# Shaping a minibinder against an Alicyclobacillus universal stress protein

A lone tryptophan sits just past the end of a helix in the target, a nucleotide-binding universal stress protein of the UspA family from Alicyclobacillus. It borders a largely nonpolar site formed by that helix and a neighboring strand, where a 65-residue minibinder is modelled. All structures and binding effects here are computational estimates that only experiments could confirm.

Target sequence: MKKIVLATDGSPSAHKAADMVNHLCSAWPDTEVVAVYVSPELPYPYAMSLEDYRREENLYALDVRQDLMQHLTPAVRPSVTFRHMFGDPCRCICEVAEEETADVVVMGSNGKGVLDRLLMGSVSRGVVDRSKVPVLVVRAS

Starting binder: MEKVEEIAGLKIKLRKEGDVYYVEIEDLNPPKSKMPIIGLLIRAYSLEDAERLKNMVVEEKKKAN

In silico complex, binder last:
Amino acid sequence: MKKIVLATDGSPSAHKAADMVNHLCSAWPDTEVVAVYVSPELPYPYAMSLEDYRREENLYALDVRQDLMQHLTPAVRPSVTFRHMFGDPCRCICEVAEEETADVVVMGSNGKGVLDRLLMGSVSRGVVDRSKVPVLVVRAS
Amino acid sequence: MEKVEEIAGLKIKLRKEGDVYYVEIEDLNPPKSKMPIIGLLIRAYSLEDAERLKNMVVEEKKKAN
Repeated sequence: MKKIVLATDGSPSAHKAADMVNHLCSAWPDTEVVAVYVSPELPYPYAMSLEDYRREENLYALDVRQDLMQHLTPAVRPSVTFRHMFGDPCRCICEVAEEETADVVVMGSNGKGVLDRLLMGSVSRGVVDRSKVPVLVVRAS
Repeated sequence: MEKVEEIAGLKIKLRKEGDVYYVEIEDLNPPKSKMPIIGLLIRAYSLEDAERLKNMVVEEKKKAN
């Protein structure tokens, strides 16, 4: 185990994914972690300009990073690189995993039904269906 | 193909769909576990990768127990 891609958005399932990364890094202390938060490229909500949207997402990504770092153990934190990207979340996560030559992608399920893959959230389902790198999906509840 | 095993307090199902391997893992008794696993899905393109990741999880669970 040399490198993990951790997809995170600050959700409860993303916290459980971080817990799993803590465990994996405990087993392989030299493992590097690339944490990825992806903001959709589309101008949502429609009530703001693209420039305003990107500014707010940049600020939010700092909150996501801080929240993630608080959830990761002190032993893991020095090995974490945080990437904020704009685009399609499924595509961006898979591209980072290939760029980094990751051994595994770890991500949350967006809640219910992870053991029934038909109930996974759209991002985790998309990554599972498209990734060339092994995917580990962690259910919050 | 589907295989089911219980190890380290975990129920583990391995199955193959086409060219893809899935491993589903859950804790048999989550409220009493020091490392609770509510649900975990591993997806890999080889049995070797699926088994390797599964064994990593099992080993960490054993240490926590």

The binder's fourth strand pairs with the target strand, joining the backbones of binder G39, L41 and R43 to target R139, V137 and V135. A binder loop leads into this strand, and the binder's helix follows it. Each mutant is built on, and compared with, the best design so far, called the incumbent.

## The paired strands

L40→M, in the binder's fourth strand, is predicted to boost binding. Leucine lies against target M20, L136 and V138. Methionine keeps M20 and L136 but gives up V138, while binder I42 now reaches target L136. The flexible, unbranched chain may let this nonpolar patch settle more comfortably. The mutant becomes the incumbent.

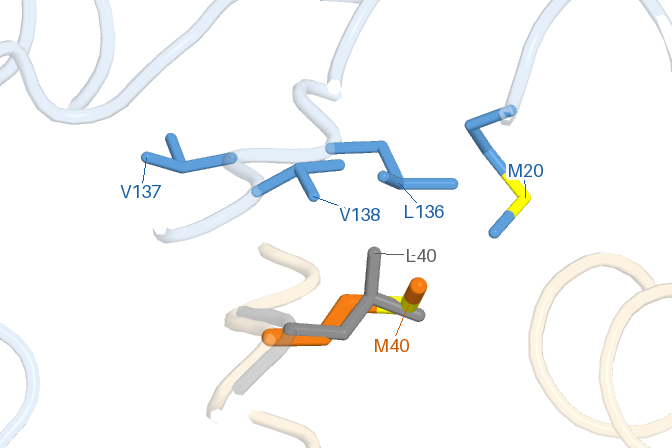
L40→M, with the old side chain in gray, the new one in orange, and target M20, L136, V137 and V138 in blue. In every panel, a dashed line is a polar contact in that particular model; the text follows the consensus of the predictions, so the two can differ.

Next door, L41→E is expected to hurt greatly. Leucine covers target M120 while its backbone pairs with target V137, but with glutamate the binder cannot be placed reliably. A charge probably pays dearly for shedding water beside these nonpolar groups. L41 stays.

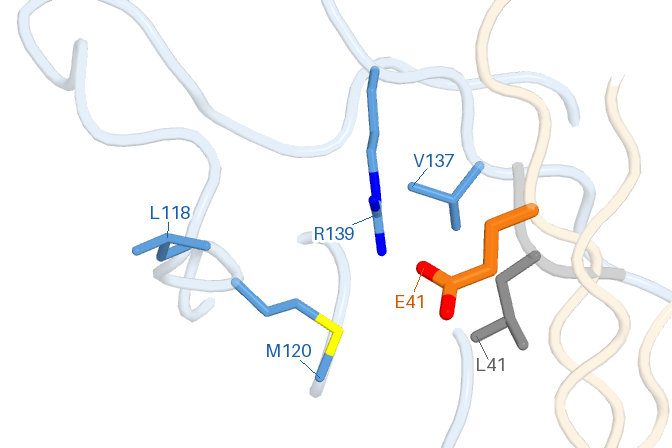
L41→E among target L118, M120, V137 and R139.

## The binder's loop and helix

M35→W and I38→P in the loop arrive with A50→V in the helix, and predicted affinity increases sharply. Tryptophan meets target M20 and H23, as the incumbent's methionine does, but offers a broader surface. Proline spans target R139, A140 and S141, where isoleucine reaches only S141. Binder P36 and I37 also gain contact with target D19, and the P36 backbone hydrogen-bonds to target K16. Position 50 has no lasting target contact either way. A stiffer, better-seated loop is a plausible explanation, though no single mutation can take the credit. All three are carried forward.

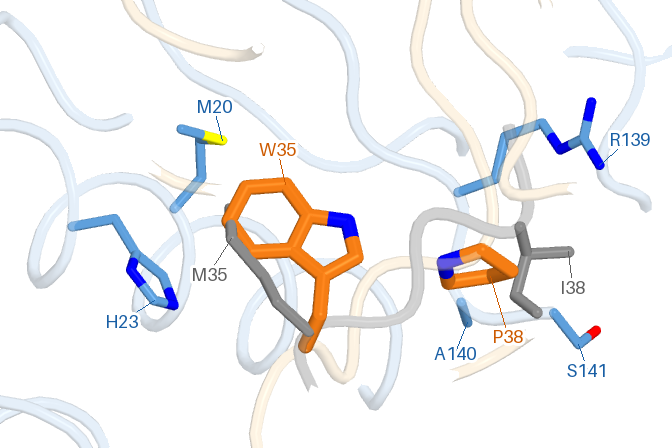
I38→P and M35→W with target M20, H23, R139, A140 and S141.

The combination of Y22→F in the third strand, P36→D in the loop and L53→R in the helix ranks far lower. No dependable complex emerges, so only the old contacts offer clues. Phenylalanine lacks the hydroxyl of Y22, which hydrogen-bonds to target R117. Aspartate would face the like-charged target D19, and arginine would bring charge to target V104. Any of these could be responsible, and none is kept.

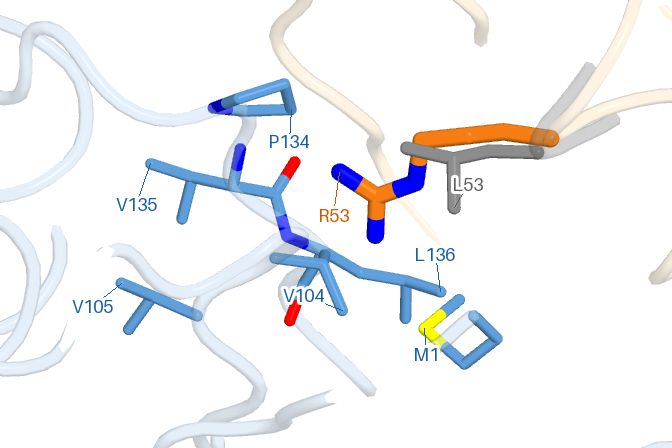
L53→R overlaid on the earlier design's pose, near target M1, V104, P134 and L136.

Together, I12→V in the second strand, P31→E and P36→S in the loop, and K61→F in the helix are predicted to be beneficial. Of these positions, only 36 consistently touches the target. Serine keeps the backbone hydrogen bond to target K16 and forms a hydrogen bond with target D19, which proline merely rests against. That may outweigh the loss of binder I42's contact with target L136 and binder E60's hydrogen bond to target H23, although the other mutations could act through the fold. This mutant takes over as incumbent.

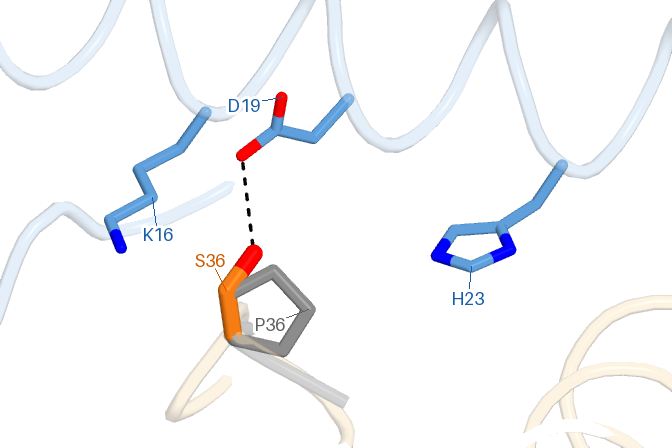
P36→S beside target K16, D19 and H23.

The helix mutation E60→R is predicted to be neutral. Both side chains lean on target H23, and arginine adds a hydrogen bond to it. Binder W35 gains a hydrogen bond to target D19, and binder R43 to the backbone of target D129. However, binder S36 loses its bonds to target K16 and D19, and binder I37 leaves D19. The gains and losses seem to cancel, and E60 remains.

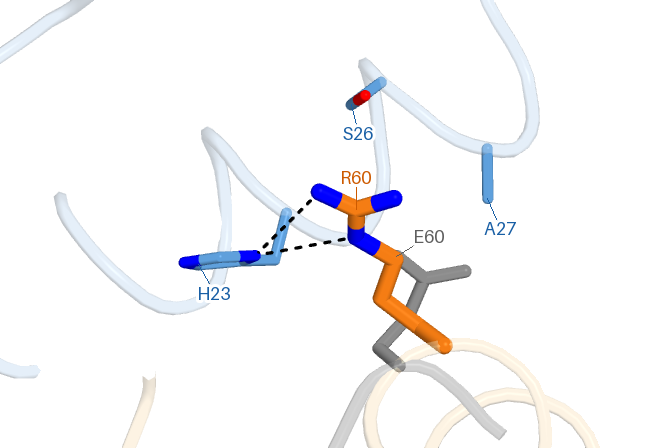
E60→R with target H23, S26 and A27.

## The nonpolar patch and the ends of the strand

With W35→D in the loop and M40→N and I42→V in the strand, predicted affinity decreases steeply. In the incumbent, W35 covers target M20 and H23, M40 touches target M20, L136 and V138, and I42 only grazes the target strand. The mutant has no trustworthy bound arrangement and is dropped. Surrounding target M20 with short polar groups is a likely cause, though the mutations are not separated.

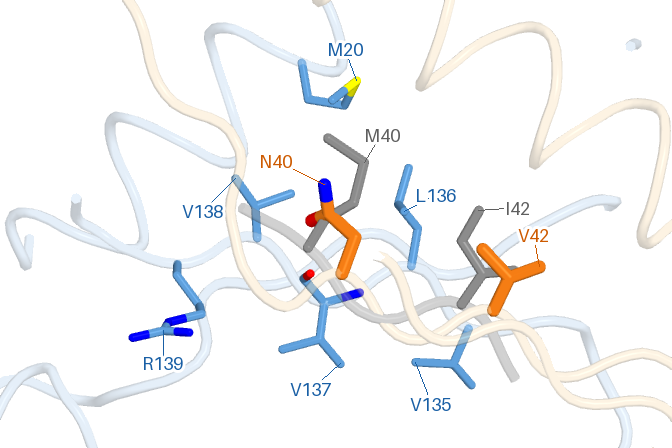
M40→N and I42→V facing target M20 and V135 through R139.

A44→I, at the end of the binder strand, is predicted to diminish binding severely. Alanine's methyl group sits against target P134, whereas the isoleucine mutant's placement is uncertain. Both residues are nonpolar, so the probable difficulty is a lack of room for a larger, branched side chain. Alanine is retained.

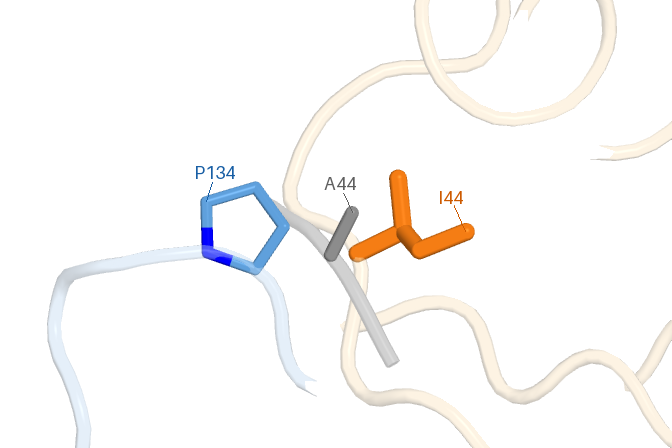
A44→I superimposed on the earlier design's pose beside target P134.

A mutant spanning loop, strand and helix, with I37→D, P38→S, R43→Y and L53→Y, is predicted to be strongly deleterious. It yields no credible docking and is set aside. In the incumbent, I37 contacts target D19, M20 and V138, P38 lines the target's tail, and L53 meets target V104 and P134. R43 lies along target V128 and hydrogen-bonds to the backbones of V128 and S131. Tyrosine probably cannot reproduce those bonds, and aspartate may repel target D19, but the blame cannot be assigned.

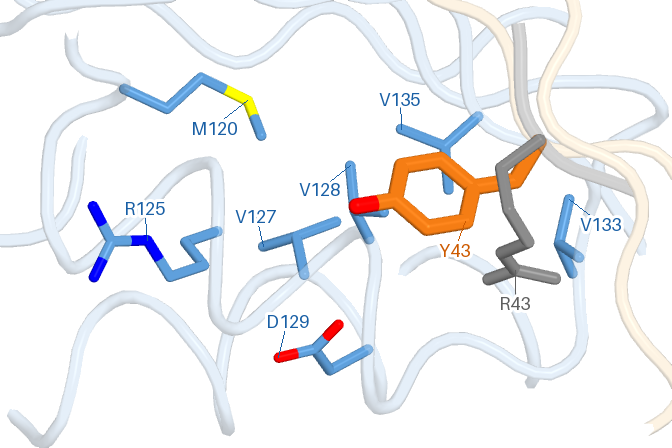
R43→Y laid onto the earlier design's pose, among target M120, V128, D129 and V135.

S36→D and I37→F in the loop, plus L53→P in the helix, are expected to hurt badly. Aspartate loses serine's hydrogen bonds to target K16 and D19. Phenylalanine only brushes target M20, and binder P38 trades the target's tail for M20 and V138. Proline gives up leucine's contacts with target V104 and P134 and, lacking a backbone NH, may also distort the helix. The incumbent stands.

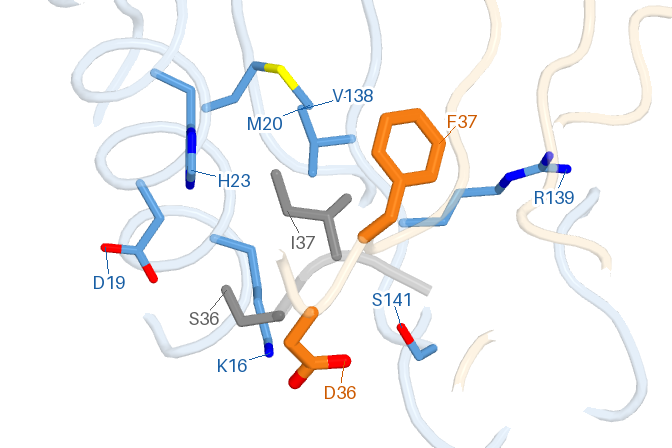
I37→F and S36→D near target K16, D19, M20, V138 and S141.

Predicted affinity also decreases greatly with W35→N and I37→R in the loop, I42→L in the strand and V57→F in the helix. The incumbent's W35, I37 and V57 all converge on target M20, while I42 is marginal. No reliable complex shows the new contacts, but polar groups and an added ring may disrupt this nonpolar cluster. The mutant is discarded.

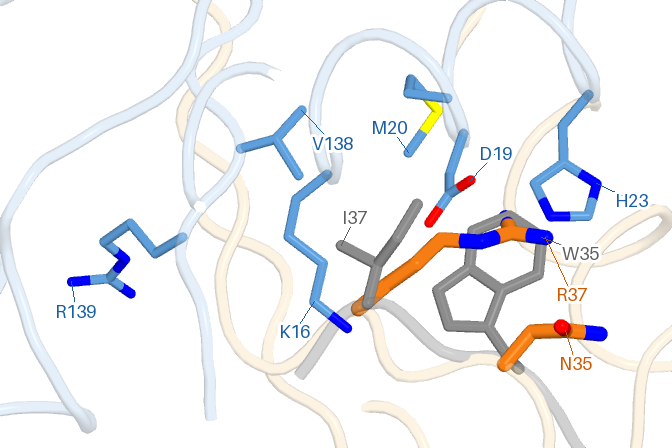
I37→R and W35→N with target D19, M20, H23 and V138.

G39→Q and R43→L in the strand, combined with L53→F in the helix, rank much lower. Glutamine hydrogen-bonds to target R139, but glycine's backbone pairing there is gone. Leucine keeps the pairing with target V135 and touches target V128 and V137, yet cannot supply arginine's side-chain hydrogen bonds. Phenylalanine keeps target V104 and exchanges P134 for M1 and L136. The binder shifts, and its loop loses contacts with target K16 and D19, suggesting that new nonpolar contacts do not replace the bonds that align the strand. Nothing is carried forward.

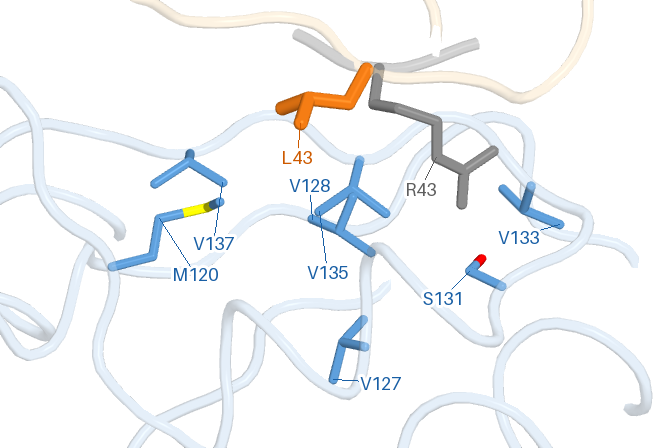
R43→L among target V128, S131, V135 and V137.

## Along the target helix

I37→M in the loop, M40→V in the strand and E60→D in the helix are together predicted to diminish binding. Methionine keeps isoleucine's partners, and aspartate adds a hydrogen bond to target H23. The shorter valine holds target L136 but misses M20 and V138. Binder W35 also loses target M20, and binder S36 its bond to target D19. Thinner coverage of the target helix may explain the result, and the incumbent is unchanged.

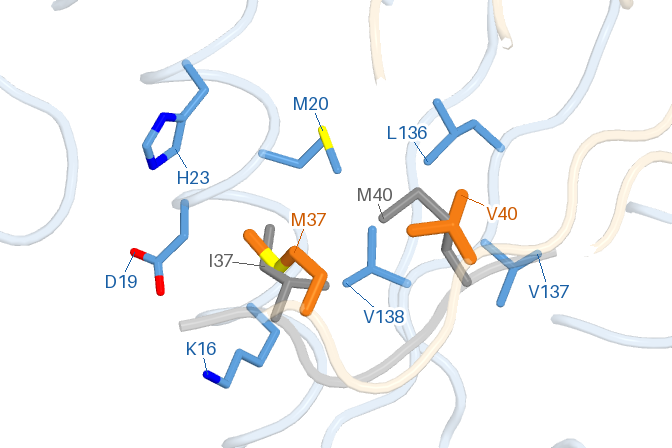
I37→M and M40→V with target D19, M20, L136 and V138.

When M40→V instead accompanies V4→E in the first strand and E31→K in the loop, predicted affinity is about the same. Positions 4 and 31 make no sustained target contact before or after. Valine again keeps only target L136, which binder I42 also picks up. A smaller nonpolar residue thus seems tolerable at 40, which cautions against blaming valine alone for the previous result. The incumbent keeps its place.

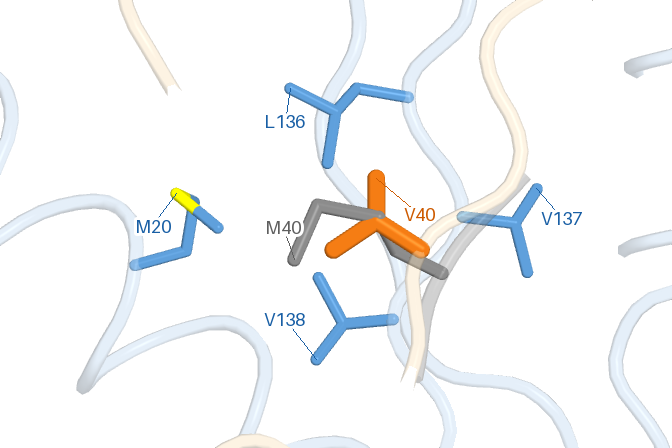
M40→V opposite target M20, L136, V137 and V138.

The mutant with E26→D in the third strand and S36→E and I37→Y in the loop ranks lower. Glutamate keeps the backbone bond to target K16 and adds a salt bridge there, but loses serine's bond to target D19. Tyrosine retains isoleucine's partners, adds target K16 and H23, and hydrogen-bonds to the target helix backbone. The binder strand gains contacts too, while binder V57 loses target M20 and position 26 its faint touch on target R139. These richer contacts do not readily explain the decline, though an acid near target D19 may contribute. The mutations are not adopted.

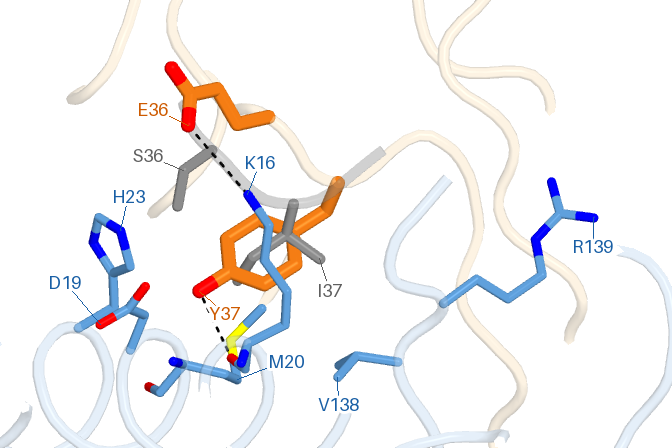
I37→Y and S36→E beside target K16, D19, M20 and H23.

W35→L and S36→Y in the loop, with V57→W in the helix, are predicted to be highly deleterious. Leucine retains target H23 but loses M20, and tyrosine forfeits serine's hydrogen bonds, only skimming target K16 and S141. The new tryptophan reaches target H23 as well as M20, yet binder I37, M56 and E60 lose target D19, M1 and H23, respectively. The relocated bulk may wedge the surfaces apart. The incumbent holds.

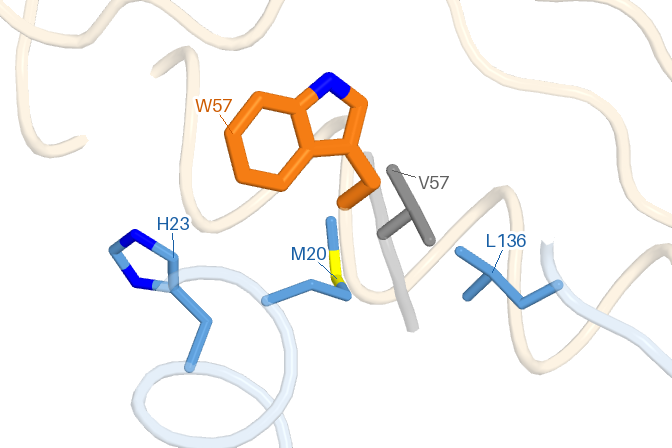
V57→W against target M20, H23 and L136.

## The whole interface

The best design overall carries I12→V, P31→E, M35→W, P36→S, I38→P, L40→M, A50→V and K61→F. It ranks far higher than the starting binder, and its interface is predicted with confidence.

Final binder: MEKVEEIAGLKVKLRKEGDVYYVEIEDLNPEKSKWSIPGMLIRAYSLEDVERLKNMVVEEFKKAN

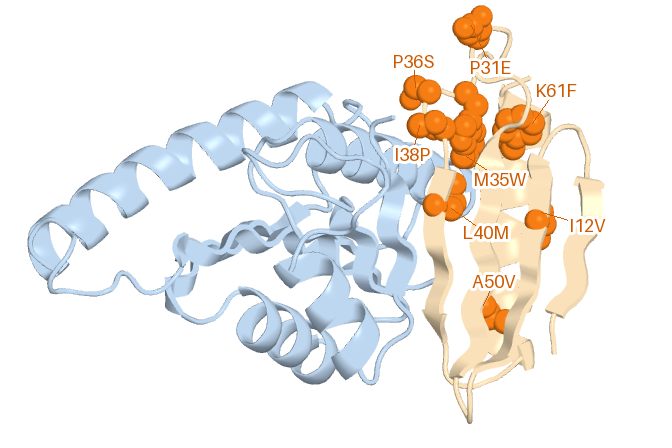
The final complex, with the target in pale blue, the binder in pale orange and side chains that differ from the start as orange spheres.

The predictions favor a binder strand that pairs with target V135, V137 and R139. Along it, the best design has glycine at 39, a nonpolar residue at 40 (methionine ranks above leucine), leucine at 41, arginine at 43 to bond with the target backbone, and a small alanine at 44. In the loop, they favor W35 and I37 around target M20, a small hydrogen-bonding serine at 36 facing target D19, and P38 against the target's tail. From the binder helix, moderately sized nonpolar residues complete the surface: L53 on target V104 and P134, V57 on target M20, and the untested M56 on the target's tryptophan, W28.

The clearest things to avoid, each predicted from a single mutation, are an acid at binder position 41 and branched bulk at 44. Combined mutants argue less directly against acids at 36, polar replacements around target M20, substitutions at 39, 43 or 53, and large rings at 37 or 57.